A phenylalanine stands out on the helical face of this target, a DUF4351 domain-containing protein from Gammaproteobacteria. Its ring lies next to a tyrosine, in a site that mixes hydrophobic side chains with several lysines. The sequence shown may be just one domain of the protein.

Target sequence: MNAMLRENMQLWYQTAEERGKAQGIAQTLLYFLTDKFGQVDDKTQALIYRLDENSLFECIKRLKGAHSVQDILGQV

Starting design, an 85-residue minibinder: SEEERRRRLERRAERIVRRARRRFELPPNLGPAADFFLHLLFQDGERDPDAAAEFVVDIFAPLAPPEEIARLRRALREAGREIFP

Here is the predicted structure of the unmutated complex.
Amino acid sequence: MNAMLRENMQLWYQTAEERGKAQGIAQTLLYFLTDKFGQVDDKTQALIYRLDENSLFECIKRLKGAHSVQDILGQV
Amino acid sequence: SEEERRRRLERRAERIVRRARRRFELPPNLGPAADFFLHLLFQDGERDPDAAAEFVVDIFAPLAPPEEIARLRRALREAGREIFP
Repeated sequence: MNAMLRENMQLWYQTAEERGKAQGIAQTLLYFLTDKFGQVDDKTQALIYRLDENSLFECIKRLKGAHSVQDILGQV
Repeated sequence: SEEERRRRLERRAERIVRRARRRFELPPNLGPAADFFLHLLFQDGERDPDAAAEFVVDIFAPLAPPEEIARLRRALREAGREIFP
């Protein structure tokens, strides 16, 4: 396997690991939103699954002060 | 460089927290809580690890029985003392 192909495969694996971790955090955020505000519509759910780990944790930080899902997700 | 030193400290902290998760037998659904703790310390720059741990515990308390939350608190406080002795 040449060095360029090996580097591309390692980037793919690293991205997949980051995606799996972010998906778990996204599921946790959705649980909190559903518990606090009721059912989350499909558009908002899809947006949450596209957020990276840091953005998801920033949303989780906002849970205590939020009065709506929009307070947590902001003006995306 | 300072950036490299910070990154090494962050990787060490990740290992410390992973070890604490195993030692205190945290259930998988509290894995995001441990990751959130690291986020507070290294992305937000929270310098008080006990305050970070309590913030995480307060948010995650509804997700698990009180005994599991108590283990989470102990794990994060122990990890914080090891990260910033």

Every structure and outcome here reflects how a predictive model sees the interface, and none comes from an experiment.

The starting binder uses its second and third helices. On helix 2, F36 rests against target F57, I60 and K61, while binder D35 and D44 form salt bridges with target K21 and K61. On helix 3, I59, F60 and L63 gather around that phenylalanine, target F32. Each step alters the best design so far, called the template, and is compared with it.

## Step 1: F36R and I59V

With F36R on helix 2 and I59V on helix 3, the modelled interaction gets much weaker. In the template, both residues touch target I60, and I59 also meets target F32. The variant cannot be placed reliably. Putting a charge against hydrophobic surface and shortening a packing side chain could each do harm, and the pair does not separate them.

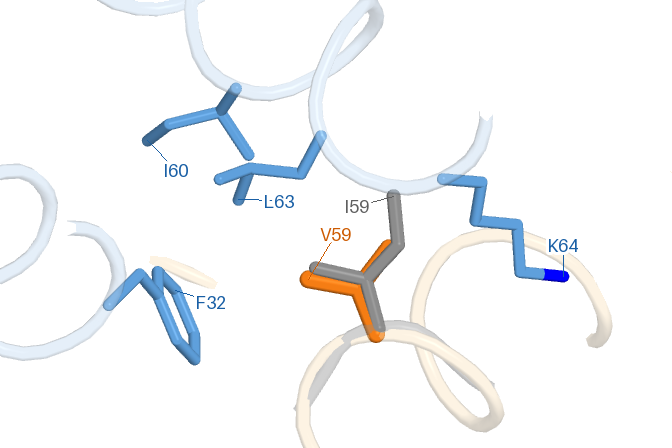
I59V laid onto the earlier pose, with the old side chain gray, the new one orange, and target F32, I60, L63 and K64 blue. These views use one predicted model apiece and draw its polar contacts as dashes; the discussion ignores those that don't recur across predictions.

## Step 2: F36I and F55Y

Combining F36I with F55Y strengthens the modelled interaction. I36 keeps contact with target F57 and I60 but gives up K61. On helix 3, F55 only lies against target K61, whereas Y55 packs with target I60, K61 and K64 and hydrogen-bonds to their backbone, which phenylalanine has no hydroxyl to do. The pose shifts, bringing binder P32 to target G24 and parting binder H39 from target N54. The hydroxyl is a plausible cause of the gain, although neither substitution is tested alone. Both enter the template.

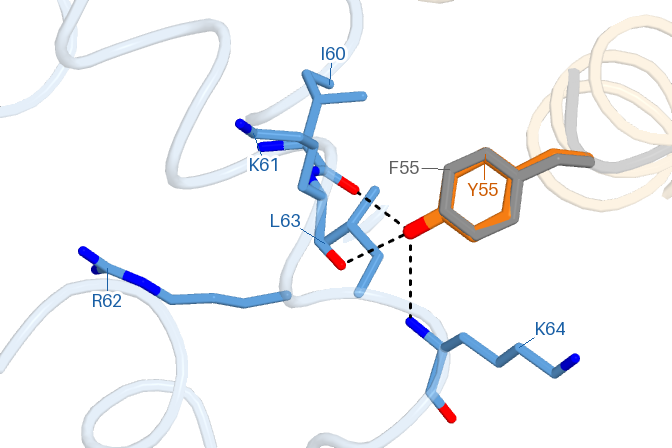
F55Y beside target I60, K61, L63 and K64, with the old binder laid onto the new pose.

## Step 3: D35E and L40Y

D35E and L40Y, both on helix 2, leave the modelled interaction far weaker. Beforehand, binder D35 lies against target K21 and binder L40 against target K61; afterwards, no dependable arrangement emerges. Both substitutions add size without changing charge, so crowding is a reasonable guess.

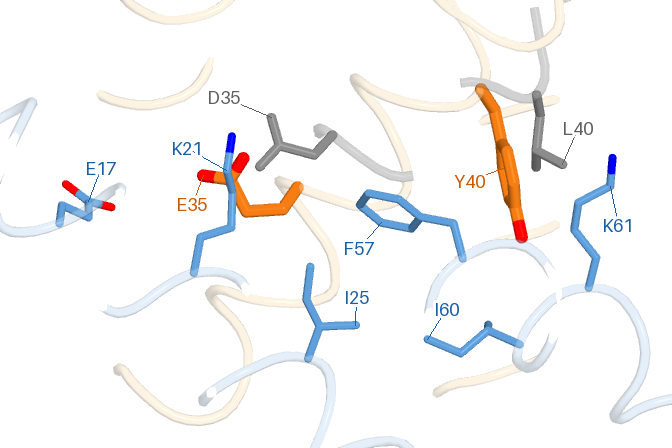
D35E and L40Y with target K21, I25, F57 and K61.

## Step 4: H39L and P62R

The modelled interaction weakens when H39L is paired with P62R. On helix 2, L39 retains the histidine's contact with target F57 and adds target E53. On helix 3, P62 hardly reaches the target, while R62 meets target F32 and forms a salt bridge with target D35. Binder L40 and D44 move onto target F57, and binder I36 loses it. That rearrangement may outweigh the new contacts, and the template stays as it is.

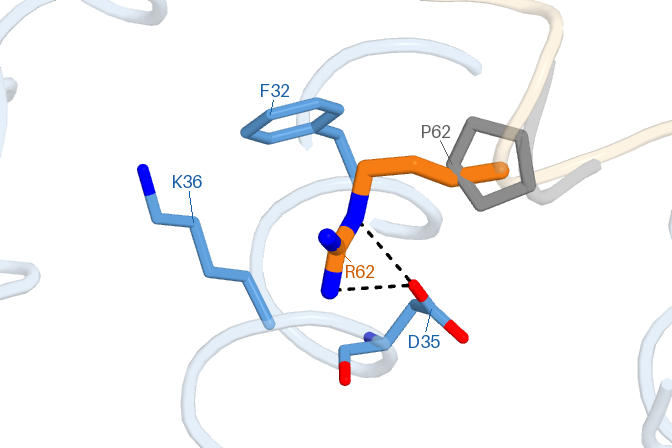
P62R near target F32, D35 and K36.

## Step 5: F60L

F60L alone makes the modelled interaction much weaker. The template's F60 projects from helix 3 onto target T28, and with leucine the binder has no trustworthy pose. Leucine is also hydrophobic, so the size or flat shape of the ring seems to matter.

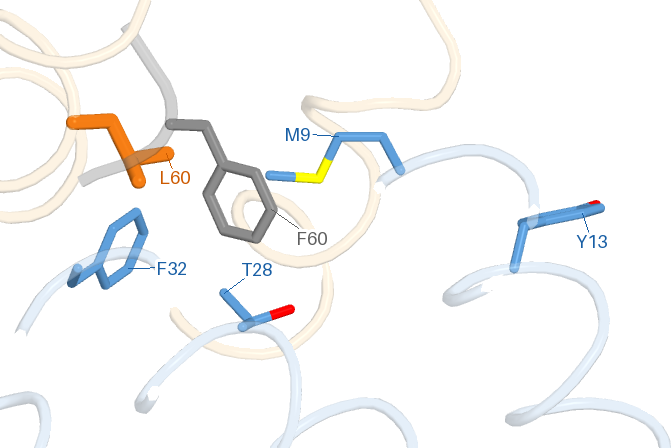
F60L among target M9, Y13, T28 and F32.

## Step 6: Y55D and F60T

Making Y55D and F60T together sharply weakens the modelled interaction. Helix 3 loses the tyrosine that bonds to the target backbone and the ring that covers target T28, and the binder's position becomes uncertain. Short, polar side chains probably cannot span the same distances, though the cost of each is unknown.

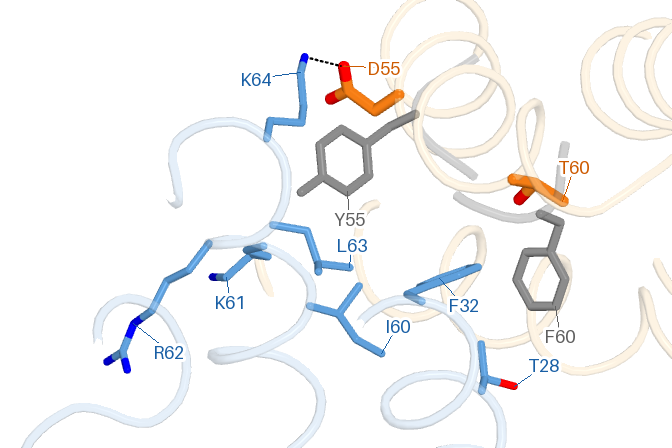
Y55D and F60T with target T28, F32, I60, K61 and K64.

## Step 7: L63Y

After L63Y on helix 3, the modelled interaction is far weaker. The leucine touches target M9 and Y31; the tyrosine instead meets target F32 and D35, hydrogen-bonding to the latter. Farther off, binder Y55 loses its packing and backbone bond with target I60, and binder D44 approaches the like-charged target E58. A new hydrogen bond apparently counts for little when the ring carrying it disturbs the fit elsewhere.

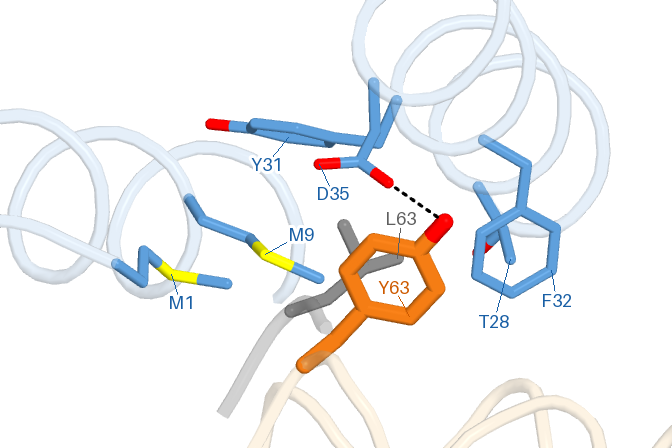
L63Y facing target M9, Y31, F32 and D35.

## Step 8: L63I

L63I produces a large drop in modelled interaction strength. Isoleucine keeps target Y31 and trades target M9 for F32 and D35. Meanwhile, binder Y55 stops packing against target I60, and binder I59 leaves target L63. Isoleucine branches closer to the backbone than leucine does, which may alter how helix 3 sits.

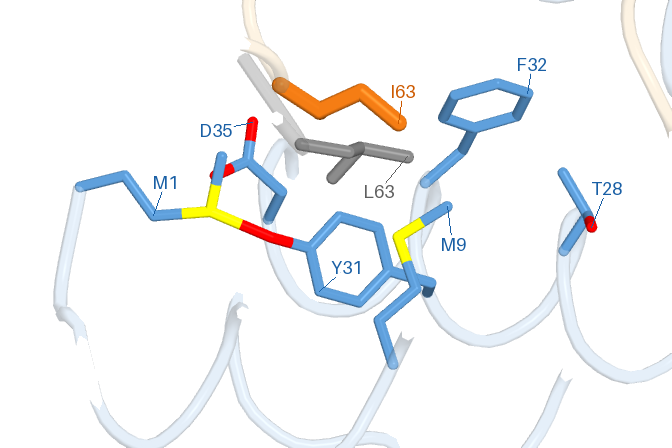
L63I alongside target M9, Y31, F32 and D35.

## Step 9: P28L

P28L, in the loop before helix 2, greatly weakens the modelled interaction. The proline only grazes target Y13 and E17, and the leucine finds no lasting partner. Binder Y55 and I59 lose the same packing as in step 8, although binder D58 gains a salt bridge with target K64. Local contacts do not explain the loss; proline's rigidity may help position the helices.

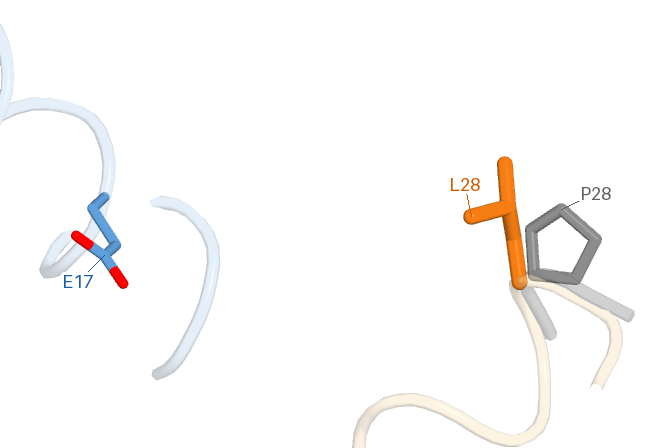
P28L and target E17.

## Step 10: F60Q

With F60Q, the modelled interaction becomes much weaker. Glutamine scarcely reaches target T28, where the ring packs. Binder D58 gains a salt bridge with target K64 and binder L63 meets target F32, but these do not compensate. Taken with leucine, the result suggests a need for a large aromatic side chain here.

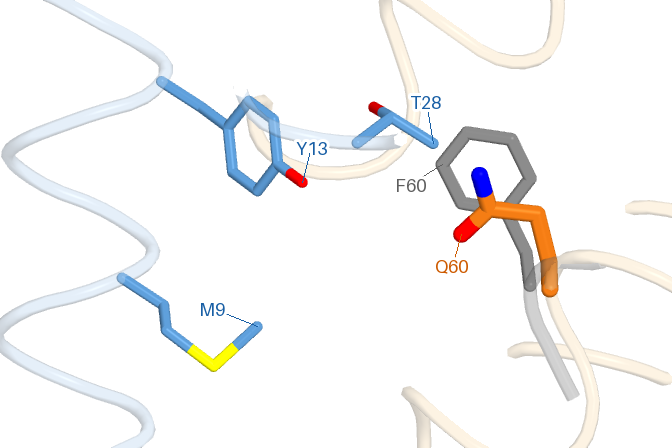
F60Q near target M9, Y13 and T28.

## Step 11: P65I

The substitution P65I weakens the modelled interaction severely. P65 sits in the loop after helix 3 and just brushes target R6, while the variant has no reliable placement. So slight a contact cannot readily account for this, and a role in shaping the loop is one possibility.

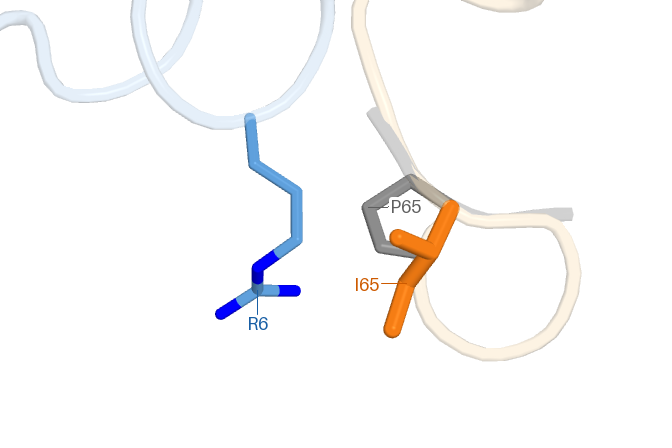
P65I and target R6.

## Step 12: R47K and P62R

R47K together with P62R makes the modelled interaction stronger. Loop position 47 has no consistent target contact with either side chain. R62 replaces a marginal proline contact with packing against target F32, D35 and K36, plus a salt bridge to that aspartate. Arginine suits an acidic group beside a ring, offering a charged tip on a long chain.

R62 is the likelier contributor, which would point to H39L as the liability in step 4, but an indirect effect of K47 cannot be excluded. Both substitutions are carried forward.

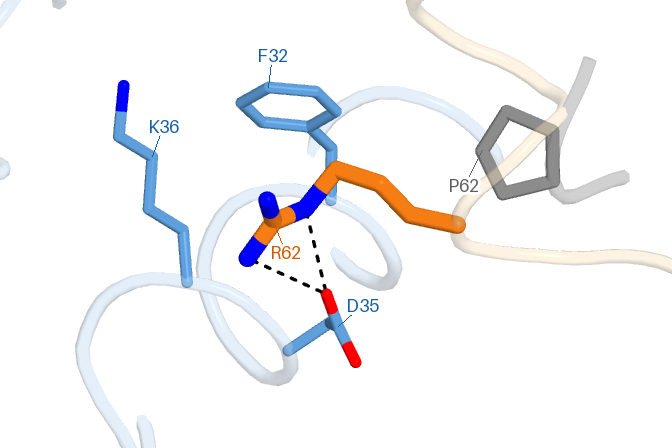
P62R with target F32, D35 and K36.

## Step 13: L63M

L63M leaves the modelled interaction essentially unchanged. Methionine keeps target Y31 and adds target F32, while binder I59 and R62 lose that ring and R62 also loses target K36. Flexible and unbranched, methionine can probably adapt to the leucine's space in a way tyrosine and isoleucine cannot. The template keeps leucine.

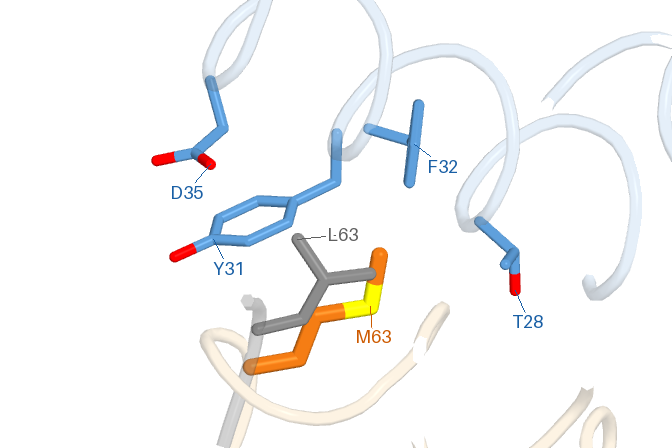
L63M beside target T28, Y31, F32 and D35.

## Step 14: D35W

When binder helix 2 receives D35W, the modelled interaction gets far weaker. The aspartate touches target K21, and tryptophan extends this to target G24 and I25. The pose moves: binder P32 slides from target G24 to T28, binder I36 loses target I25, and binder Y55 loses packing with target I60. The bulky ring seems to displace its neighbours from surface they already cover.

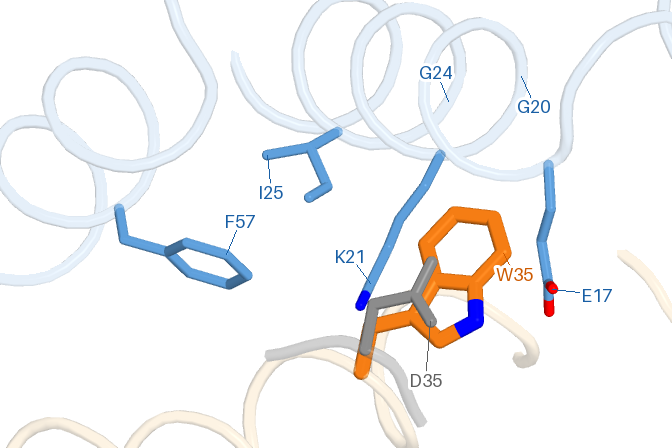
D35W among target K21, G24, I25 and F57.

## Step 15: I36L

I36L gives a weaker modelled interaction. Isoleucine spans target I25, F57 and I60, whereas leucine reaches only F57. The binder shifts, regaining a hydrogen bond from its H39 to target N54 but losing the one from its Y55 to the target I60 backbone. The two side chains are the same size, so shape is the probable difference.

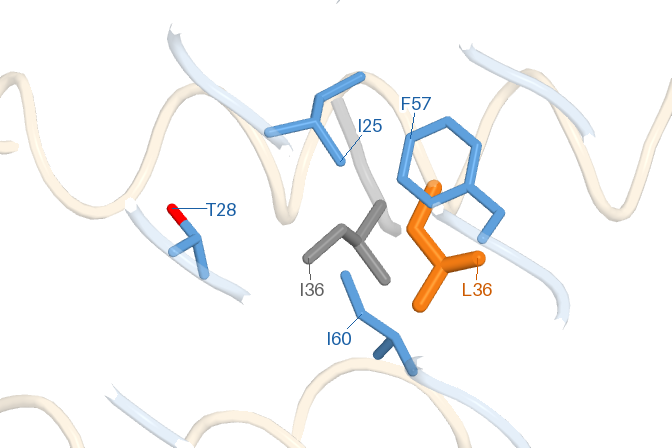
I36L with target I25, T28, F57 and I60.

## Step 16: D58Y

With D58Y on helix 3, the modelled interaction grows stronger. The aspartate makes only glancing contact with target K64. Tyrosine packs against target F32 and K64 and hydrogen-bonds to target K36, using both ring and hydroxyl. Binder Y55 gains backbone bonds to target L63 and K64. Binder L63 also reaches target F32, as binder I59 and R62 give it up. The ring plausibly fills underused space and settles the helix, and Y58 joins the template.

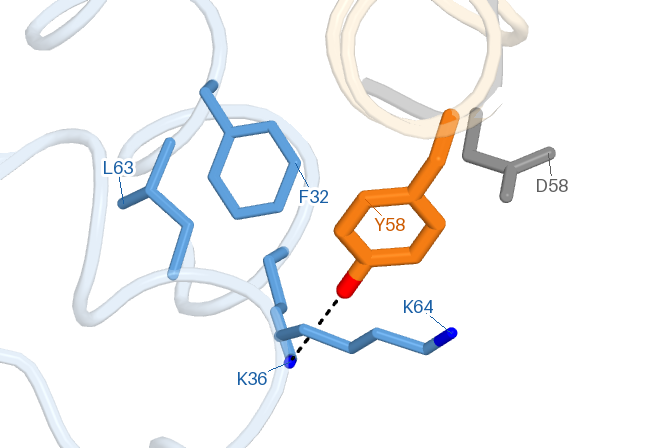
D58Y near target F32, K36, L63 and K64.

## The resulting design

The best design is that of step 16, carrying F36I, R47K, F55Y, D58Y and P62R. Its modelled interaction is much stronger than the starting design's, and its interface is predicted with confidence.

Final sequence: SEEERRRRLERRAERIVRRARRRFELPPNLGPAADIFLHLLFQDGEKDPDAAAEYVVYIFARLAPPEEIARLRRALREAGREIFP

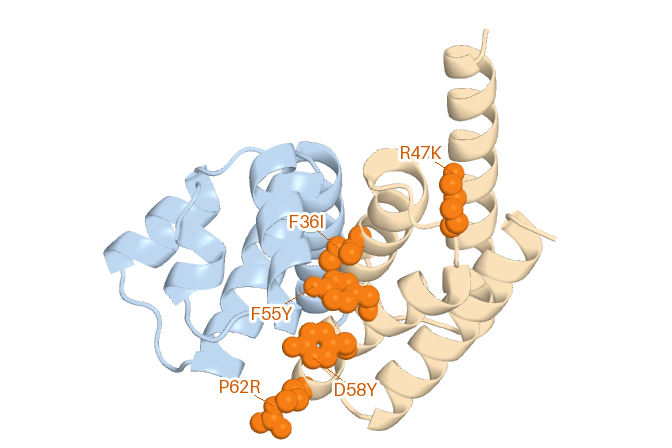
The whole final complex, with the target pale blue, the binder pale orange, and side chains that differ from the start as orange spheres.

## What this target wants

On binder helix 3, the predictions favor three aromatic residues: tyrosine at 55 to bond with the target backbone between I60 and K64, tyrosine at 58 against target F32, K36 and K64, and phenylalanine at 60 over target T28. Binder position 63 suits leucine or methionine against target Y31, and arginine at 62 appears useful opposite target D35.

On helix 2, they favor isoleucine over leucine at 36, facing target I25, F57 and I60. The best design also retains binder D35 beside target K21, binder H39 on target F57, and the salt bridge from binder D44 to target K61.

The predictions argue against tryptophan at binder position 35, tyrosine or isoleucine at 63, removal of the ring at 60, and swapping the loop prolines at 28 and 65 for branched hydrophobic residues. Above all, they favor adding contacts in ways that leave binder I36 and Y55 seated on the target.